User: The target is the growth inhibitor PemK from Sphingomonadales.

Target sequence: MTKRSTPSSTPKSPKRPSGSTTSWTIPQPTDVLSYVYLWAHEADAGRDEGSKERPVVVVLSTQAVGTRTRVIVAPVTTKAPQPDDAAIEMPGAVRRQLGLGDDRCWIIASETNSFSWPGPDLRPVRRDGDGSPFYGKVPGNLVRQVRELFRQIGAAKLRVTPRSE

Starting binder sequence: QSEKEVREVRKEIVKILEKYIPDFSDYFKKTMANYLENQYKKYADEMTPEQALDFAERMIKQLNE

Folding the sequences together gives this model.
Amino acid sequence: MTKRSTPSSTPKSPKRPSGSTTSWTIPQPTDVLSYVYLWAHEADAGRDEGSKERPVVVVLSTQAVGTRTRVIVAPVTTKAPQPDDAAIEMPGAVRRQLGLGDDRCWIIASETNSFSWPGPDLRPVRRDGDGSPFYGKVPGNLVRQVRELFRQIGAAKLRVTPRSE
Amino acid sequence: QSEKEVREVRKEIVKILEKYIPDFSDYFKKTMANYLENQYKKYADEMTPEQALDFAERMIKQLNE
């Protein structure tokens, strides 16, 4: 059984991507990115940087003034959610297409990060690739399921954490 | 970016939420209104109220796509 989500001995990730960021396509809902996600509890503890990169799913992507795009992402985790958590399990076929390994994983819908594209928190998916932060795409119905969870969510269970630019 | 201007932008954001996502929970709509108001305040030197409302409308409409 192969584990791929979070190696325990990984060095600190760089704060910025090593490659050019201006050549990447604008992310759209369904894109999955390698991103240093900041959990709500970390932000509440006063941190302004996430601890490591993880897959995140783009849920909203909206162009603002000029070419600036605001992106809202939901995190992916291999930590099984509690029974009443707002979470969607990623199907095994989707997980494998994205190269996320064999462990079960979930898209968490109870919190997000918000940033202006591309920002300082993207990381390359592969060390020997072109520096791209894109894993690939999920099916549109997974994003719609996340948005459906938003429809029903209570105030104590939704956070949008703005990230530094 | 006056407090009065921010209040007026928020009032219009609330109208957009009720137009496009009236059936989303009150908690979600409040969270989105807070987020969009704070985005306007943060970027007020870069956008007019009209541009902020256009952005909000396009973002909120995505929730139904």

Model: All structures and outcomes discussed here are computed predictions rather than measurements.

User: With the starting binder as the reference, what comes of changing phenylalanine 24 to arginine and tyrosine 27 to phenylalanine?

Model: The result is a large predicted loss, with no reliable binding pose. In the reference, the binder's loop residue Phe24 rests against target Phe150 and Arg151, while its Tyr27, in helix 2, covers target Gly154 and Ala155. Arginine would replace an aromatic ring with a positive charge beside another arginine, which may matter more than the missing hydroxyl at 27.

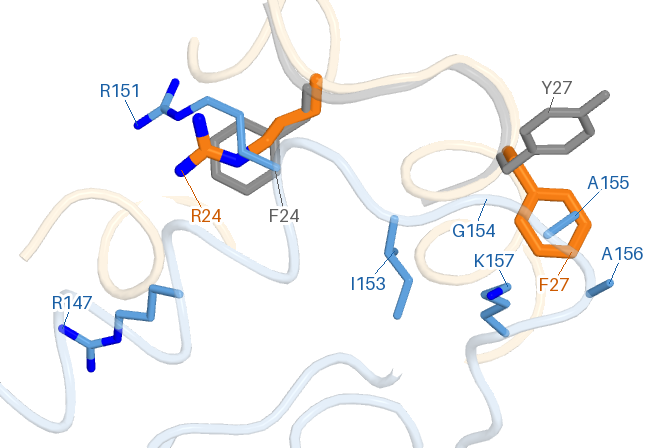
Phenylalanine 24 to arginine and tyrosine 27 to phenylalanine, overlaid on the reference pose near target Arg151 and Gly154, with old side chains gray, new ones orange and target residues blue. Dashes in these pictures mark polar contacts in a single prediction; a bond that most other predictions lack is treated as absent in the text.

User: What about methionine 59 to arginine with leucine 63 to valine?

Model: This design ranks far lower, and its placement is uncertain. Both binder positions are in helix 3, where Met59 touches target Leu60, Thr62 and Ile72, and Leu63 also meets target Leu60. That largely nonpolar patch probably suits neither a charge nor a shorter side chain.

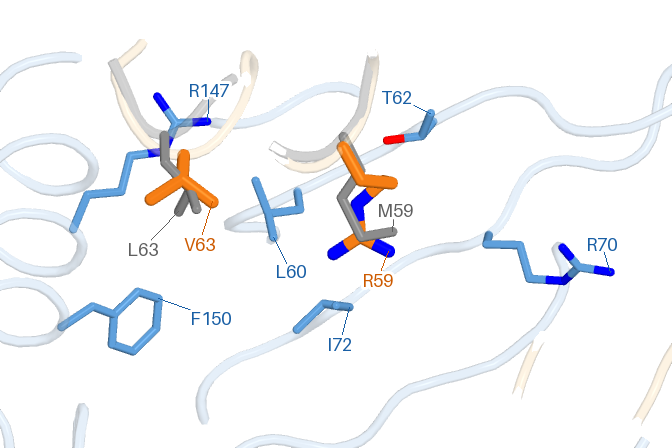
Methionine 59 to arginine and leucine 63 to valine, overlaid near target Leu60, Thr62 and Ile72.

User: And serine 25 to valine with glutamine 62 to threonine?

Model: The pair is predicted to destabilize the complex severely, leaving no dependable pose. The binder's loop residue Ser25 hydrogen-bonds to the backbone of target Arg151 and Ile153. Its Gln62, in helix 3, lies against target Leu60 and hydrogen-bonds with target Ser61, Thr62 and Arg147. Threonine may be too short to maintain that network.

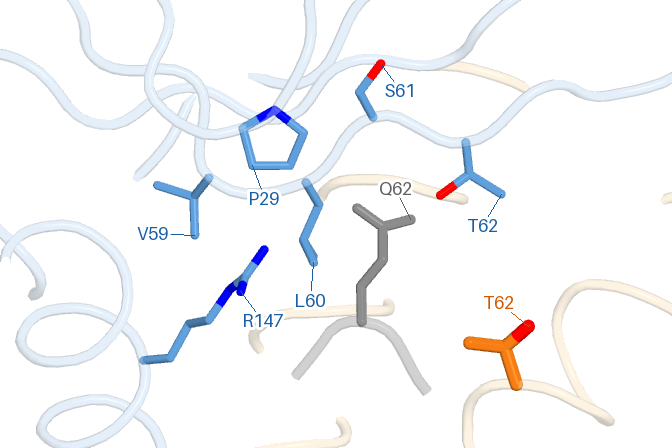
Glutamine 62 to threonine, overlaid near target Leu60, Ser61, Thr62 and Arg147.

User: How does threonine 31 to valine with leucine 63 to phenylalanine fare?

Model: It ranks lower. Binder Val31, in helix 2, touches target Leu158 just as threonine does, and Phe63 extends from target Leu60 to Arg147 and Phe150. However, binder Arg58 loses contact with target Thr62, and binder Glu65 loses its backbone hydrogen bond to target Arg147. The bulky ring may gain its contacts at its neighbors' expense.

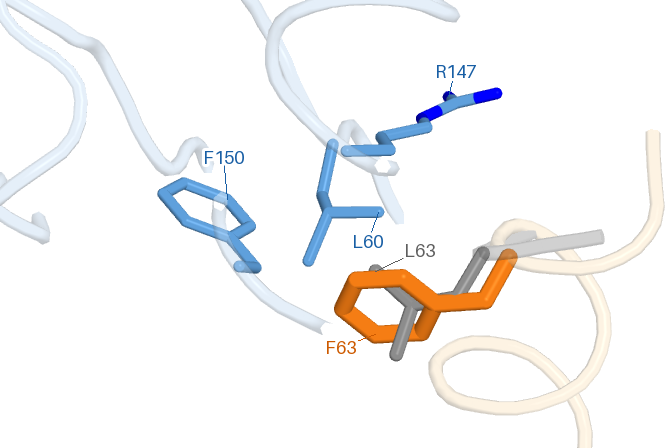
Leucine 63 to phenylalanine beside target Leu60, Arg147 and Phe150.

User: What happens with phenylalanine 28 to leucine and leucine 63 to proline?

Model: The predicted effect is strongly negative, and the binder has no clear position. Its Phe28, in helix 2, normally nestles among target Phe150, Ile153 and Leu158, where leucine would offer less surface. Proline lacks a backbone NH and could distort the end of helix 3 beside target Leu60.

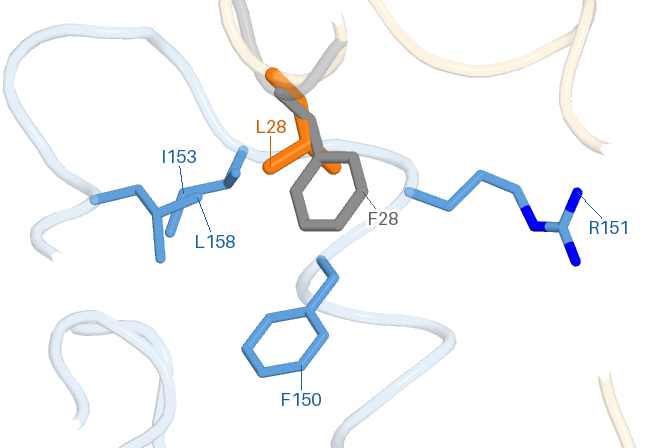
Phenylalanine 28 to leucine, overlaid near target Phe150, Ile153 and Leu158.

User: And asparagine 34 to aspartate with methionine 59 to arginine?

Model: This is a large predicted loss, without a trustworthy pose. Binder Asn34, in helix 2, has no persistent target contact, so suspicion falls on Arg59, which would put a charge against target Leu60 and Ile72.

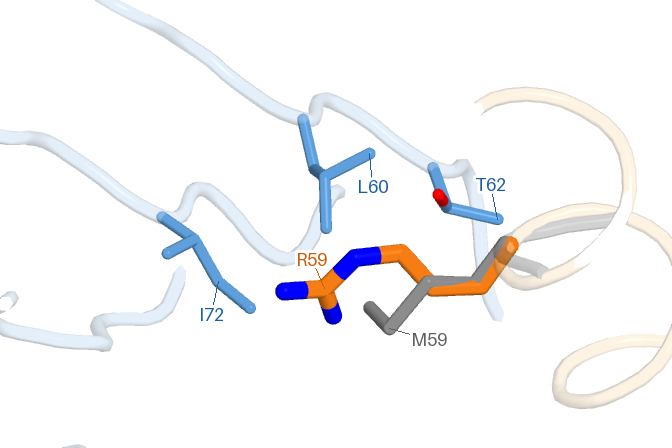
Methionine 59 to arginine, overlaid near target Leu60, Thr62 and Ile72.

User: What about phenylalanine 28 to valine with glutamate 46 to methionine?

Model: The design ranks far lower, with its docking unresolved. Valine would fill much less of the space by target Phe150, Ile153 and Leu158. Methionine cannot keep the salt bridge from binder Glu46, in helix 2, to target Arg68. Either could contribute.

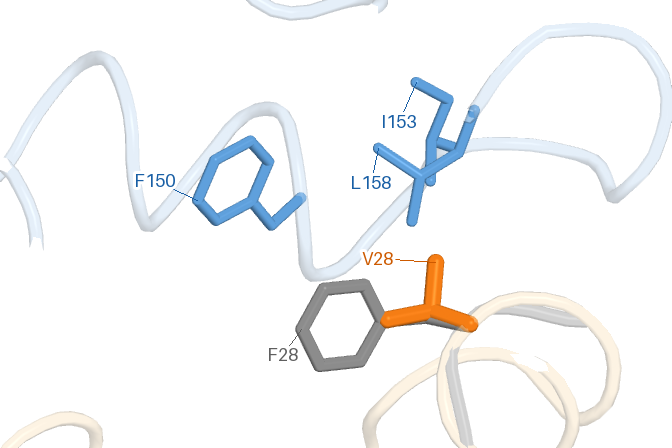
Phenylalanine 28 to valine, overlaid near target Phe150, Ile153 and Leu158.

User: How about leucine 63 to isoleucine and asparagine 64 to leucine?

Model: These changes are predicted to destabilize the complex greatly, and no convincing pose emerges. Isoleucine branches nearer the backbone and may fit target Leu60 less well. Binder Asn64, late in helix 3, only grazes target Arg151, so the reference contacts hardly explain so large an effect.

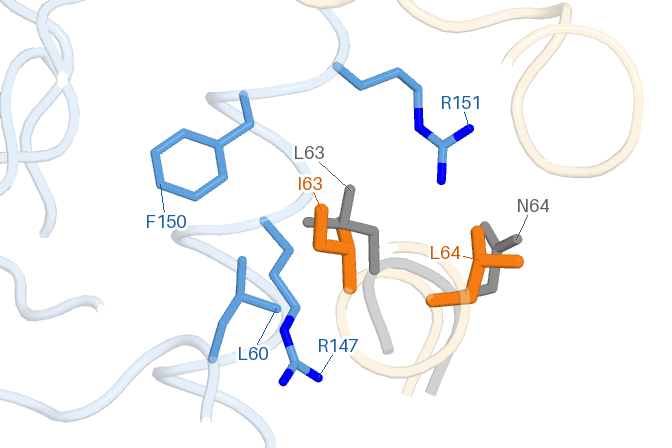
Leucine 63 to isoleucine and asparagine 64 to leucine, overlaid near target Leu60 and Arg151.

User: What does isoleucine 16 to leucine with methionine 59 to arginine do?

Model: It ranks far lower and lacks a reliable pose. Binder Ile16 is in helix 1, with no lasting target contact. Arg59 has now accompanied different partners with the same result, suggesting that the patch around target Leu60 and Ile72 disfavors it.

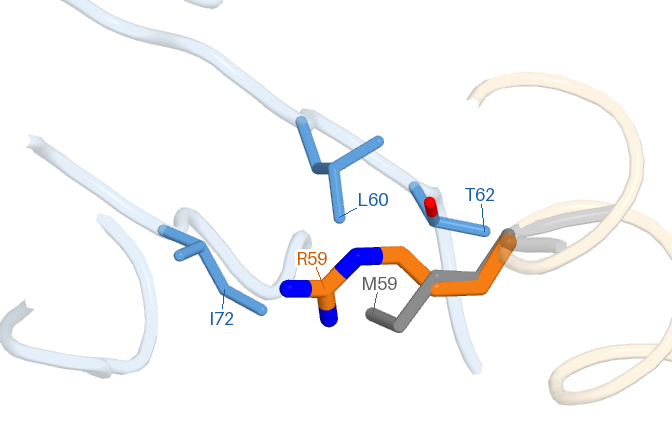
Methionine 59 to arginine, overlaid beside target Leu60, Thr62 and Ile72.

User: And glutamate 46 to arginine with methionine 59 to lysine?

Model: The predicted effect is strongly negative, with the placement uncertain. Binder Arg46 would turn a salt bridge with target Arg68 into likely repulsion. Lysine is flexible like methionine, but brings a charge to target Leu60 and Ile72.

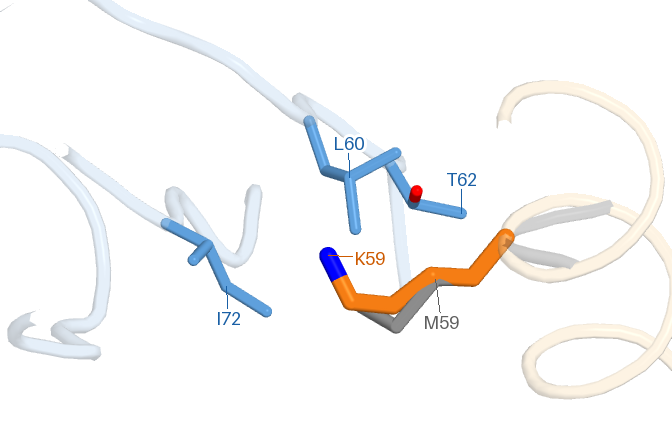
Methionine 59 to lysine, overlaid near target Leu60, Thr62 and Ile72.

User: What about methionine 32 to phenylalanine and glutamine 39 to leucine?

Model: This pair is a predicted gain, and the design becomes the reference. Both positions are in binder helix 2. Met32 has no steady target contact, whereas Phe32 reaches target Leu60 and Ile72. Leu39 trades glutamine's hydrogen bond to target Arg70 for packing against it.

Elsewhere, binder Tyr35 and Asn64 gain hydrogen bonds to target Arg70 and Arg151, respectively, and binder Met59 reaches Arg70 too. Binder Phe28 loses contact with target Ile153, binder Tyr43 with target Arg70, and binder Gln62 loses its hydrogen bond to target Thr62. Fuller nonpolar coverage plausibly outweighs these losses, though neither change is tested alone.

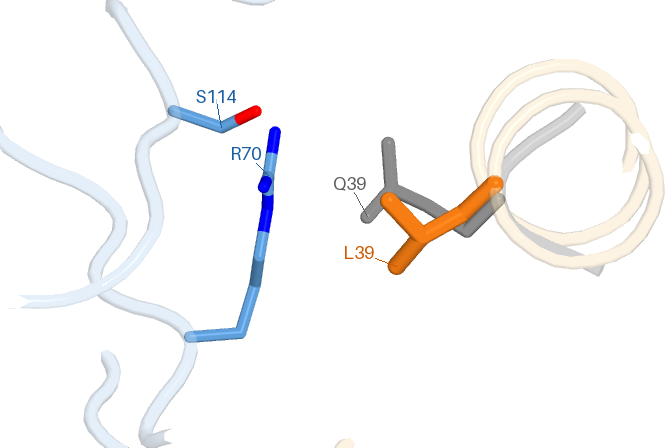
Glutamine 39 to leucine beside target Arg70 and Ser114.

User: How does phenylalanine 28 to aspartate with methionine 59 to threonine compare?

Model: It ranks far below the new reference. Binder Asp28 gives up target Phe150 and Leu158 and merely brushes Ala155 and Ala156. Binder Thr59 hydrogen-bonds to target Thr62 but no longer reaches Leu60, Arg70 or Ile72. The pose shifts, and binder Ser25 loses both hydrogen bonds. New contacts elsewhere apparently cannot replace these hydrophobic anchors.

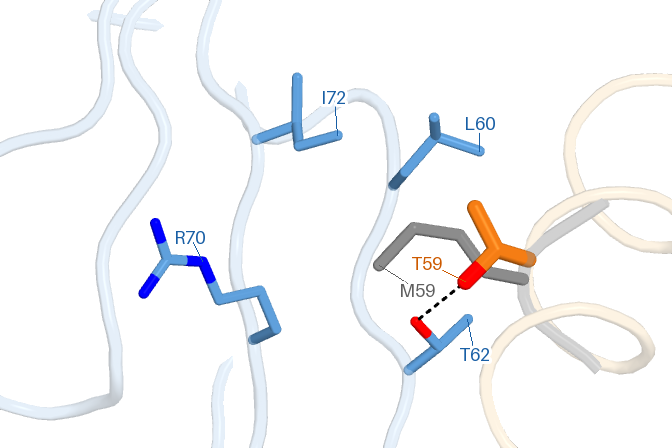
Methionine 59 to threonine beside target Leu60, Thr62, Arg70 and Ile72.

User: And phenylalanine 24 to aspartate with tyrosine 43 to asparagine?

Model: A large predicted loss follows. Binder Asp24 forms a salt bridge with target Arg151 but loses Phe150. In helix 2, binder Asn43 drops tyrosine's hydrogen bond to target Glu165 and only skims Arg70. The binder moves, breaking its Ser25 hydrogen bonds and its Phe32 contact with target Ile72. A salt bridge seems poor compensation for the two rings.

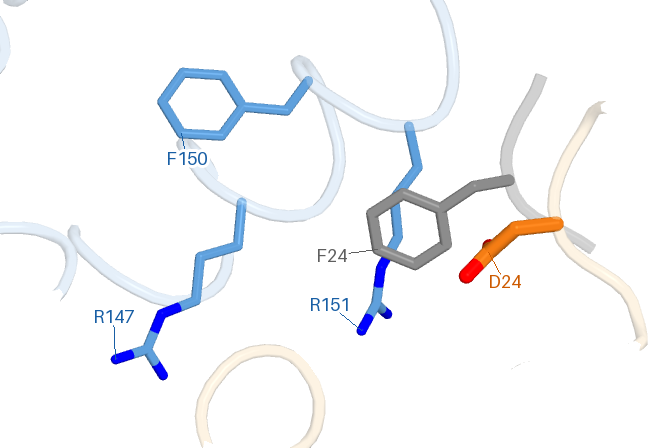
Phenylalanine 24 to aspartate beside target Phe150 and Arg151.

User: What about leucine 39 to glutamine with leucine 63 to arginine?

Model: The design ranks far lower and has no well-defined pose. Binder Gln39, facing target Arg70, simply restores the starting residue. Arg63 is the likelier cause, since it would put a charge where leucine now touches target Leu60 and Phe150.

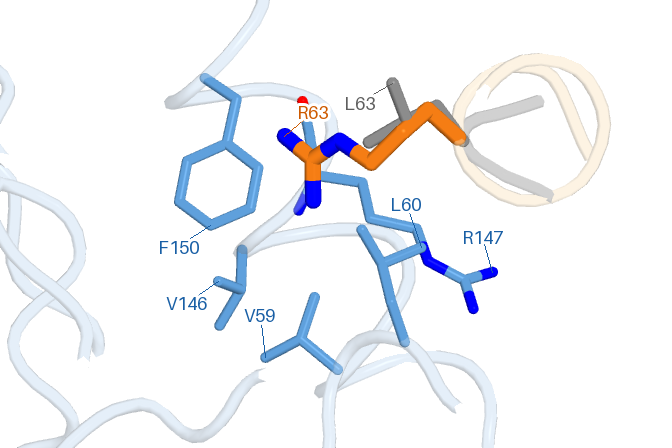
Leucine 63 to arginine, overlaid near target Leu60, Arg147 and Phe150.

User: And tyrosine 27 to valine with methionine 59 to aspartate?

Model: Together they are predicted to destabilize the complex substantially. Binder Val27 touches target Lys157 instead of Gly154 and Ala155. Binder Asp59 hydrogen-bonds to target Thr62 but abandons Leu60, Arg70 and Ile72, while binder Tyr35 loses its hydrogen bonds to target Arg70 and Ser114. As with threonine, a short polar residue at 59 appears unable to replace methionine's reach.

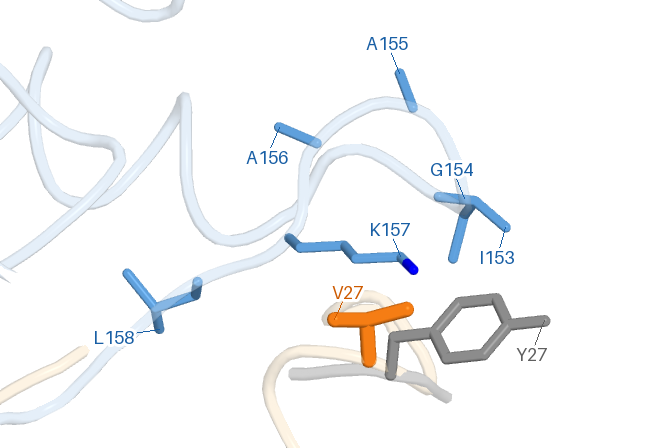
Tyrosine 27 to valine beside target Gly154, Ala155 and Lys157.

User: What happens with serine 25 to lysine and threonine 31 to isoleucine?

Model: The predicted effect is positive, making this design the reference. Binder Lys25 keeps the backbone hydrogen bond to target Arg151 and exchanges the one to Ile153 for contact along Gln152, Ile153 and Gly154. Binder Ile31, like threonine, only grazes target Leu158, and binder Gln62 regains its hydrogen bond to target Thr62. Lysine's long side chain may supply useful surface, but its share cannot be separated from isoleucine's.

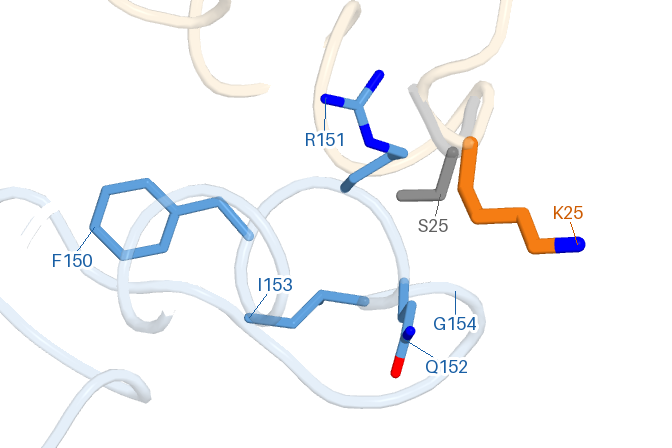
Serine 25 to lysine beside target Arg151, Gln152, Ile153 and Gly154.

User: And arginine 58 to phenylalanine with leucine 63 to methionine?

Model: This is a large predicted loss, with no dependable pose. Binder Arg58, in helix 3, lies against target Thr62 and hydrogen-bonds to the backbone of target Gln63, a bond phenylalanine's side chain cannot make. Methionine stays nonpolar but may fit target Leu60 and Phe150 less snugly than leucine.

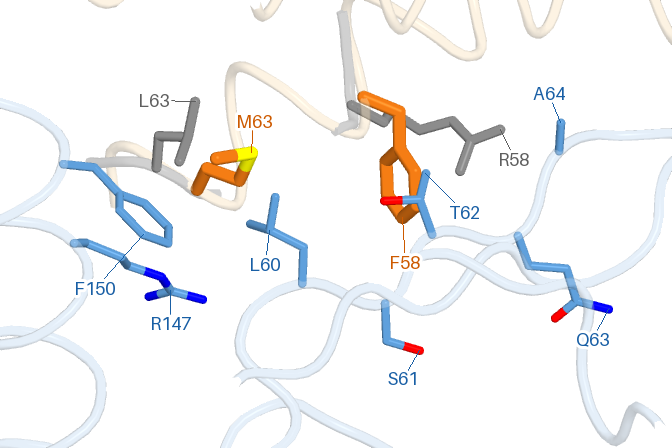
Leucine 63 to methionine and arginine 58 to phenylalanine, overlaid near target Leu60, Thr62, Gln63 and Phe150.

User: Which design is best overall?

Model: The one carrying serine 25 to lysine, threonine 31 to isoleucine, methionine 32 to phenylalanine and glutamine 39 to leucine. It ranks far higher than the start, and its interface is predicted with confidence.

Final binder sequence: QSEKEVREVRKEIVKILEKYIPDFKDYFKKIFANYLENLYKKYADEMTPEQALDFAERMIKQLNE

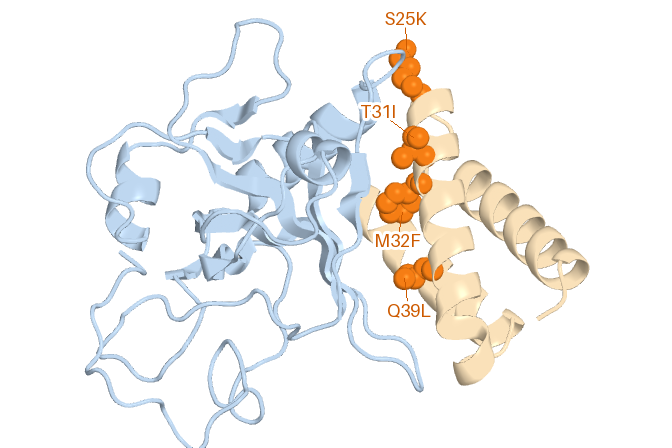
The whole final complex, with the target pale blue, the binder pale orange and side chains that differ from the start as orange spheres.

User: What does this target want from a binder?

Model: The predictions favor hydrophobic coverage of two patches. Binder Phe32, Met59 and Leu63 cover the one formed by target Leu60 and Ile72, while binder Phe24 and Phe28 cover the one around target Phe150 and Leu158. Beside them, binder Lys25 and Tyr27 follow the target loop at Ile153 and Gly154, and binder Leu39 and Phe55 lie against target Arg70.

Polar contacts complete the favored interface. Binder Asp23 and Lys42 form salt bridges with target Arg151 and Glu165, respectively. Binder Tyr35 hydrogen-bonds to target Ser114, and binder Tyr43 to target Arg70 and Glu165. The long side chains of binder Arg58 and Gln62 reach the target backbone around Thr62.

Because every change comes paired, individual preferences remain inferences. The predictions disfavor charged or short polar residues at binder position 59, charges at 24, smaller side chains at 28, and every tested replacement for Leu63, even nonpolar ones. Above all, they favor keeping the hydrophobic anchors over trading them for a new hydrogen bond or salt bridge.